Side-chain replacements in a nanobody against stage III sporulation protein D

The target was stage III sporulation protein D from Eubacteriales: MNDYIEARVKEVAQYIIDTDATVREAAKKFGVGRNTIYLDITERLKEINPLMQAEISLILKSHKSEMHIRGGISTKSKFKGGQSL

The starting nanobody, numbered sequentially rather than by an antibody scheme, was: EVQLVESGGGLVEAGGSLRLSCVASGLTGPIDINAWFRQVPGQEREFVSHIFNEDGSTYYADSVKGRFTISRDNAKNAMYLQMNELKPDDTAVYYCAALVLVKGPSGRRIIRKFWGQGTQVTVSS

Here is the predicted structure of the unmutated complex.
Amino acid sequence: MNDYIEARVKEVAQYIIDTDATVREAAKKFGVGRNTIYLDITERLKEINPLMQAEISLILKSHKSEMHIRGGISTKSKFKGGQSL
Amino acid sequence: EVQLVESGGGLVEAGGSLRLSCVASGLTGPIDINAWFRQVPGQEREFVSHIFNEDGSTYYADSVKGRFTISRDNAKNAMYLQMNELKPDDTAVYYCAALVLVKGPSGRRIIRKFWGQGTQVTVSS
Repeated sequence: MNDYIEARVKEVAQYIIDTDATVREAAKKFGVGRNTIYLDITERLKEINPLMQAEISLILKSHKSEMHIRGGISTKSKFKGGQSL
Repeated sequence: EVQLVESGGGLVEAGGSLRLSCVASGLTGPIDINAWFRQVPGQEREFVSHIFNEDGSTYYADSVKGRFTISRDNAKNAMYLQMNELKPDDTAVYYCAALVLVKGPSGRRIIRKFWGQGTQVTVSS
């Protein structure tokens, strides 16, 4: 994998992580096809940074299944995120 | 306060085995991904393995595949790394990580990352 492609793969992945972007939104942002984005964030990213690829998989799955339920329910407003009271 | 505490490191002869543990405390929700990394002083941190909590699927760096096994105990909020057939090249500080997907204030999904302080593994020849 050449250095230019590797840099793009990292940038695409970071964009999705930072912005909660969909594949479609990333394709628009980077001016490439959705299939190119998908290849970047699956097969190519796995070779470069397996944990980051796992993060991307988690985000994309949450888009499809609306897994935000655990983070979006009003009872989560009592979230105790490690804060000491 | 979220804390990850590694244990099980130590000195072992080449060909031996160790089991590392990582216990998380202070989290109010489930961990989505657990991972192990390792670092030799003066080098970049190296990916070792990860496990998805949802389906238990695992992934390993080529250098450890077939020798190391990552696993979880959801009841204890604990993760393990079984290390077999250890080599001097496995000598490093081993760090556990926990990743949690949450919904941020804007409704945007974000990943929170937590790291342990590390445990030393030394493999003598």

All structures and binding effects described here are computational predictions that experiments would have to confirm.

The first variant, Y59R in the nanobody's CDR2, ranked lower than the starting design, which served as the baseline. Tyrosine had packed against target K46 and P50. Arginine stayed against K46 and hydrogen-bonded to its backbone, but left P50. Aromatic rings stack well on proline, and the new bond apparently did not make up for that loss.

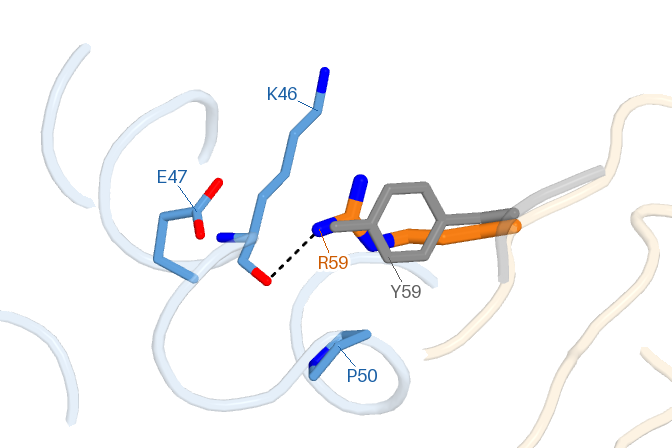
Y59R near target K46, E47 and P50, with the old side chain gray, the new one orange and target residues blue. The close-ups each come from a single predicted structure, whose polar contacts are dashed; the description keeps to bonds found in a majority of the models.

D32Y, in CDR1, was expected to hurt binding greatly. The aspartate had rested against target L58, whereas with tyrosine the complex could not be placed reliably. The larger ring may have been hard to accommodate, but there were no trustworthy contacts to show the cause.

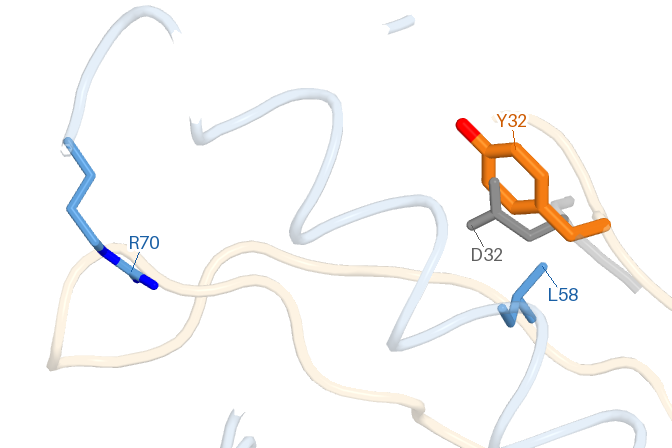
D32Y with target L58 and R70.

The pair D32G/K103I ranked far below the baseline. Glycine, lacking a side chain, only grazed target L58, and CDR3 position 103 made no stable contact as either lysine or isoleucine. The nanobody shifted, its R108 moving a hydrogen bond from the backbone of target T19 to that of D18. Losing the aspartate could have mattered, though neither replacement was tested alone.

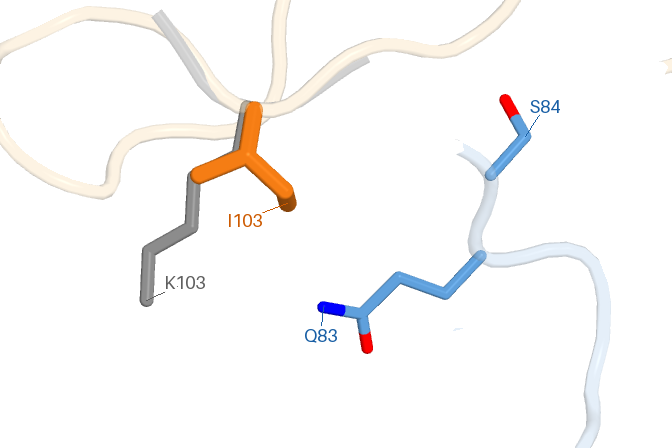
K103I with target Q83 and S84, the old binder overlaid on the new pose.

K103R left the ranking about where it was. Neither of these long, positive side chains held a steady contact with the target, so there was probably little to gain or lose. The starting design remained the baseline.

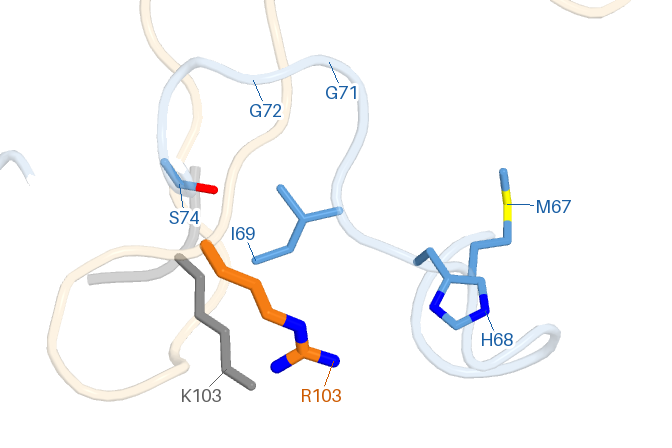
K103R with target M67, H68, I69 and neighboring residues.

With Y59D, the nanobody ranked much lower. Aspartate formed a salt bridge with target K46, but the tyrosine's packing on K46 and P50 disappeared and the binding pose moved. As with arginine, a polar interaction seemed a poor substitute for the ring's broad surface.

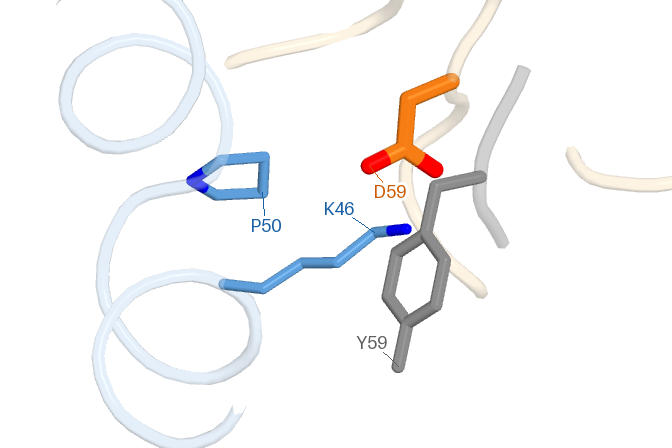
Y59D beside target K46 and P50.

T28F/P30Y, in CDR1, was expected neither to help nor to hurt appreciably. Neither position engaged the target consistently before or after, although nanobody R108 lost its hydrogen bond to the backbone of target T19. Added aromatic surface presumably offers little unless it has something to rest on.

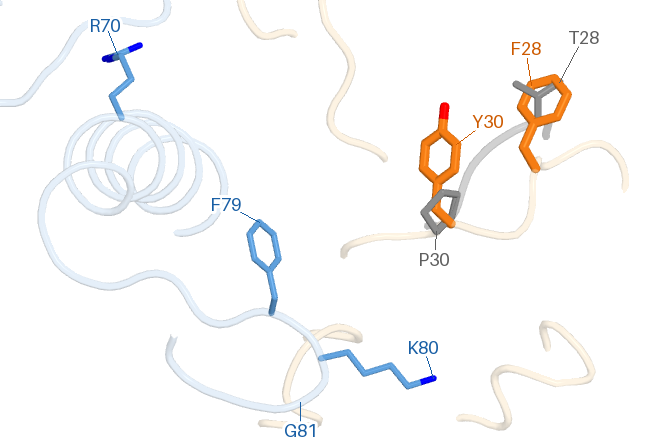
T28F/P30Y with target R70, F79, K80 and G81.

R109L, in CDR3, ranked below the baseline. Arginine had made a salt bridge with target D20 and a hydrogen bond with S62, while packing against both and against H63. Leucine kept only the packing on D20 and the bond from its own backbone to that residue. A hydrocarbon side chain cannot hydrogen-bond, which probably made it a poor match for this polar patch.

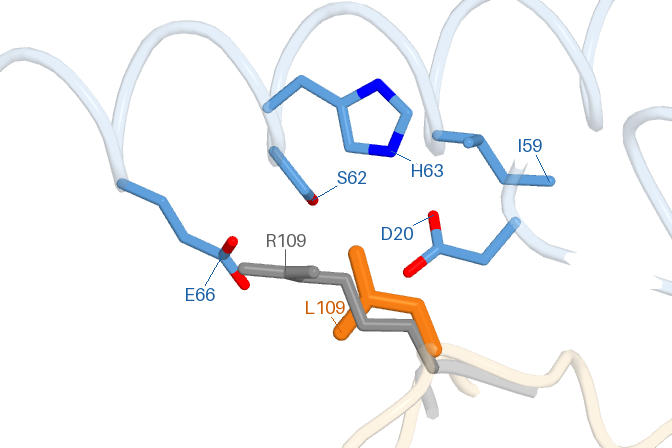
R109L near target D20, S62 and H63, the old binder overlaid on the new pose.

R109Q came out roughly level with the baseline and was not kept. Glutamine retained the backbone bond to target D20 and lay against D20 and S62, without arginine's salt bridge, its hydrogen bond to S62 or its contact with H63. Compared with leucine, this suggested that a polar group reaching S62 mattered more than a positive charge.

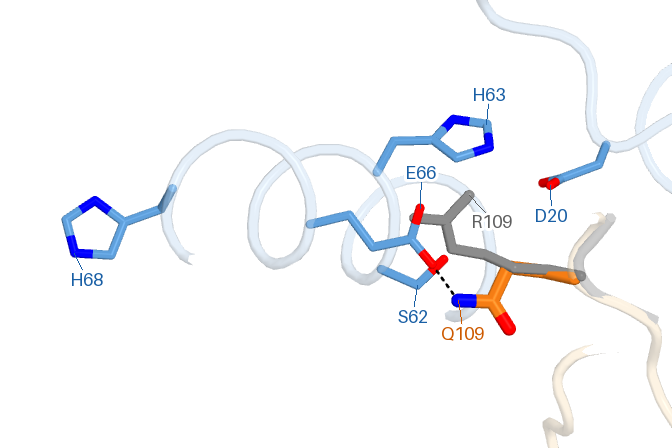
R109Q among target D20, S62 and H63.

For T28W, the ranking was essentially unchanged. Even the large tryptophan ring found no lasting target contact, just as threonine had found none, consistent with this CDR1 position lying outside the interface.

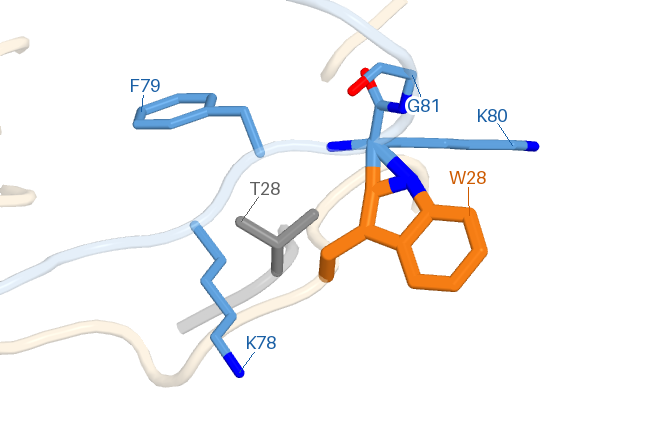
T28W with target K78, F79, K80 and G81.

I33F/I111M was expected to hurt considerably. In CDR1, I33 had packed against target A54 and L58, and phenylalanine lay against L51 and A54 instead. In CDR3, methionine kept I111's contact with target E55 but exchanged I59 for L58. Nanobody F52 and L99 gained contacts, while F37, H50 and Y59 lost theirs with target L51, A54 and P50, respectively. The pair seemed to disturb the fit along this helix, but this variant could not separate their effects.

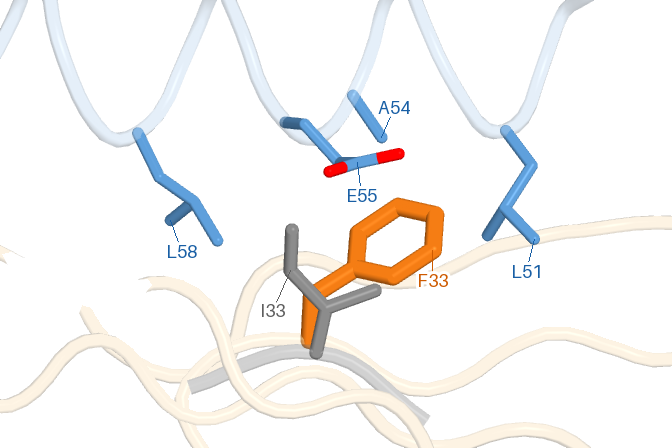
I33F against target L51, A54, E55 and L58.

I33P also ranked far lower. Where isoleucine had covered target A54 and L58, proline yielded no dependable model of the complex. Proline restricts the backbone and removes its hydrogen-bond donor, so a distorted CDR1 was a possible but unconfirmed cause.

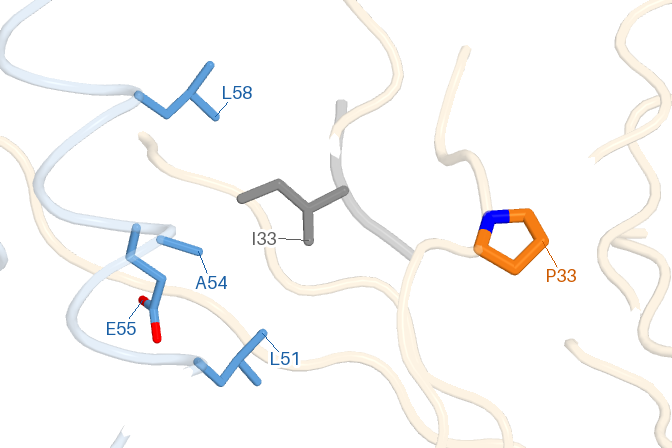
I33P overlaid on the baseline pose, with target L51, A54, E55 and L58.

R109N ranked higher and became the new baseline. Asparagine gave up arginine's salt bridge with target D20 and its packing on S62 and H63. It kept the backbone bond and packing with D20, and its side chain hydrogen-bonded to both D20 and S62. The short amide apparently suited this spacing better than the longer glutamine, which had made neither side-chain bond. Elsewhere, nanobody K103 gained a salt bridge with target E66 and F52 reached target L58, and these may have contributed.

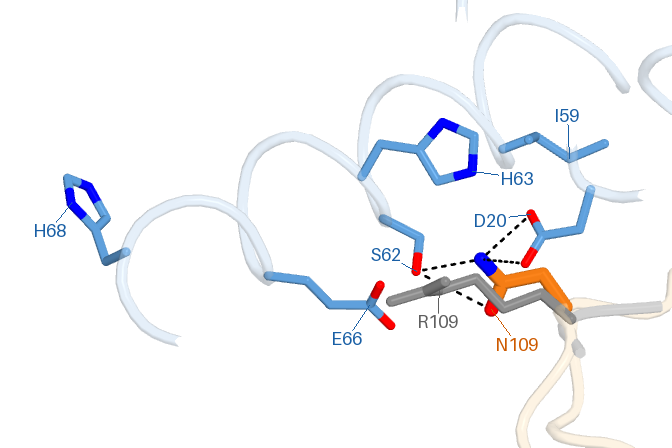
R109N among target D20, S62, H63 and E66.

On this new baseline, F52I in CDR2 made no clear difference to the ranking. Phenylalanine had packed against target A54, S57 and L58, whereas isoleucine only brushed A54 and S57. The contacts did not explain why the loss cost so little, and phenylalanine stayed.

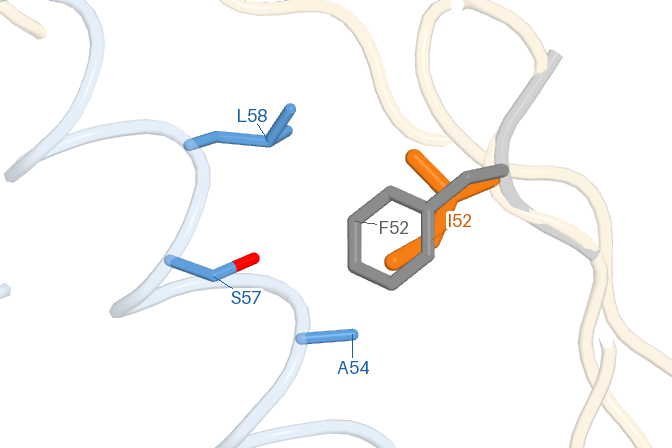
F52I beside target A54, S57 and L58.

I33F on its own ranked about the same as the baseline and was not adopted. The ring again traded target L58 for L51 while staying on A54. Nanobody L99 and I111 picked up L58, perhaps offsetting H50's loss of contact with target P50, L51 and A54. This pointed to I111M, or the combination, as the source of the earlier large drop, although the baseline had since changed at position 109.

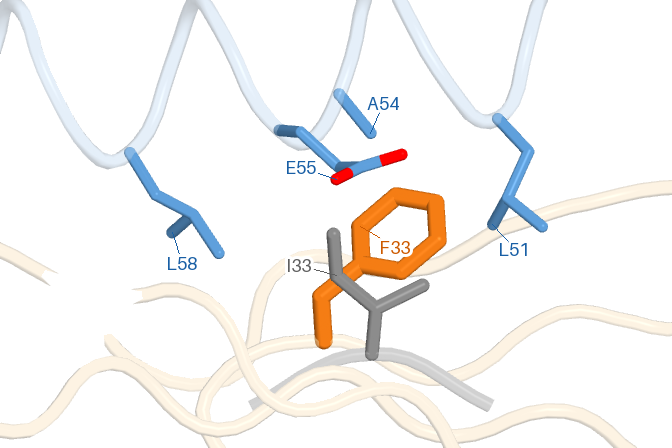
I33F with target L51, A54, E55 and L58.

Y59Q was expected to hurt. Glutamine still lay against target K46 but no longer against P50, and nanobody F52 lost its contact with target L58. Positive, negative and now neutral replacements had all left P50 and ranked lower, supporting the inference that the tyrosine was valuable for covering the proline.

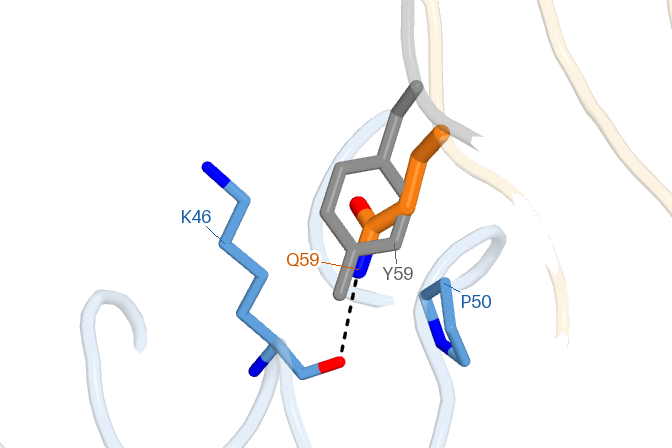
Y59Q next to target K46 and P50.

N34S/L99V was expected to help, and both replacements were carried forward. CDR1 position 34 had no steady target contact in either form, and in CDR3 valine packed against target L51 and E55 as leucine had. The contact changes lay elsewhere: nanobody I33 reached target E55 and A35 reached L51, while F52 left target S57. The smaller side chains may have let CDR1 settle closer to the helix, but neither could be credited separately.

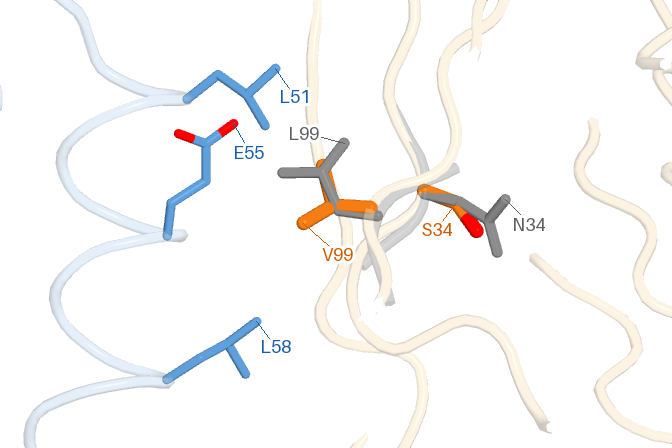
N34S/L99V with target L51, E55 and L58.

I33T/Y59N ranked lower than this updated baseline. Isoleucine had packed against target A54, E55 and L58, while threonine made only glancing contact with L51, A54 and L58. Asparagine likewise hardly reached target K46 and P50. Nanobody A35 and H50 lost target L51, and L101 lost L58, despite new packing by F52, K113 and W115. Smaller polar side chains probably left this surface less well covered, though each replacement's share was unknown.

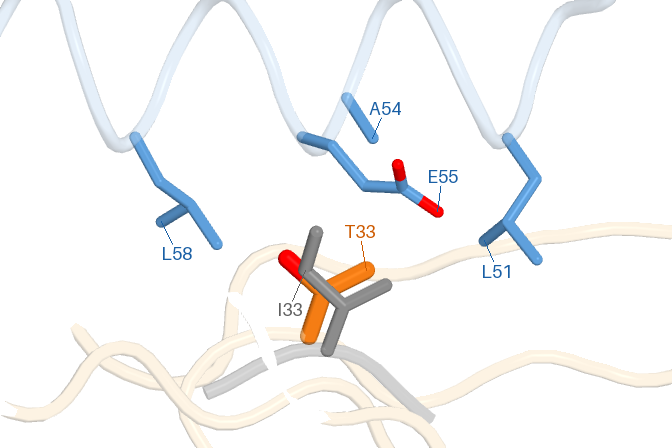
I33T near target L51, A54, E55 and L58.

The best design overall carried N34S/L99V/R109N. It ranked far higher than the start, and its interface was modelled with confidence: EVQLVESGGGLVEAGGSLRLSCVASGLTGPIDISAWFRQVPGQEREFVSHIFNEDGSTYYADSVKGRFTISRDNAKNAMYLQMNELKPDDTAVYYCAAVVLVKGPSGRNIIRKFWGQGTQVTVSS

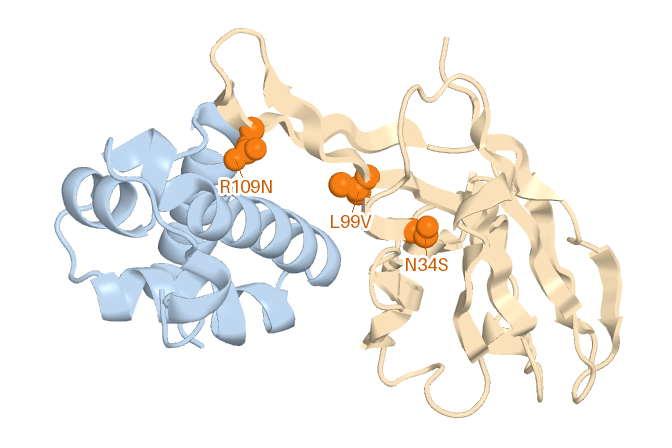
The final complex, with the target pale blue, the nanobody pale orange and side chains that differ from the start as orange spheres.

For this target, the predictions favored close, mostly nonpolar packing along the helix bearing P50, L51, A54, E55, L58 and I59. Nanobody I33, A35, F37, F47, H50, F52, V99, L101 and I111 supplied it, with Y59 covering target K46 and P50. The preferred choices were tyrosine at nanobody position 59, a hydrophobic side chain such as isoleucine at 33, and aspartate at 32. Serine at 34 with valine at 99 was favored as a pair, and isoleucine was the safer choice at 111.

At target D20 and S62, the predictions favored a short, neutral hydrogen-bonding side chain, asparagine at nanobody position 109, beside R108 bonded to the backbone of target D18. Salt bridges joined nanobody E54, K103 and K113 to target K61, E66 and E55, respectively, although their individual value was not established.

The predictions argued against trading the ring at nanobody position 59 for a charged or amide side chain, and against tyrosine at 32, proline at 33 or leucine at 109. They also disfavored D32G/K103I and I33F/I111M, and showed no benefit from the aromatic side chains tried at 28 and 30, which did not engage the target.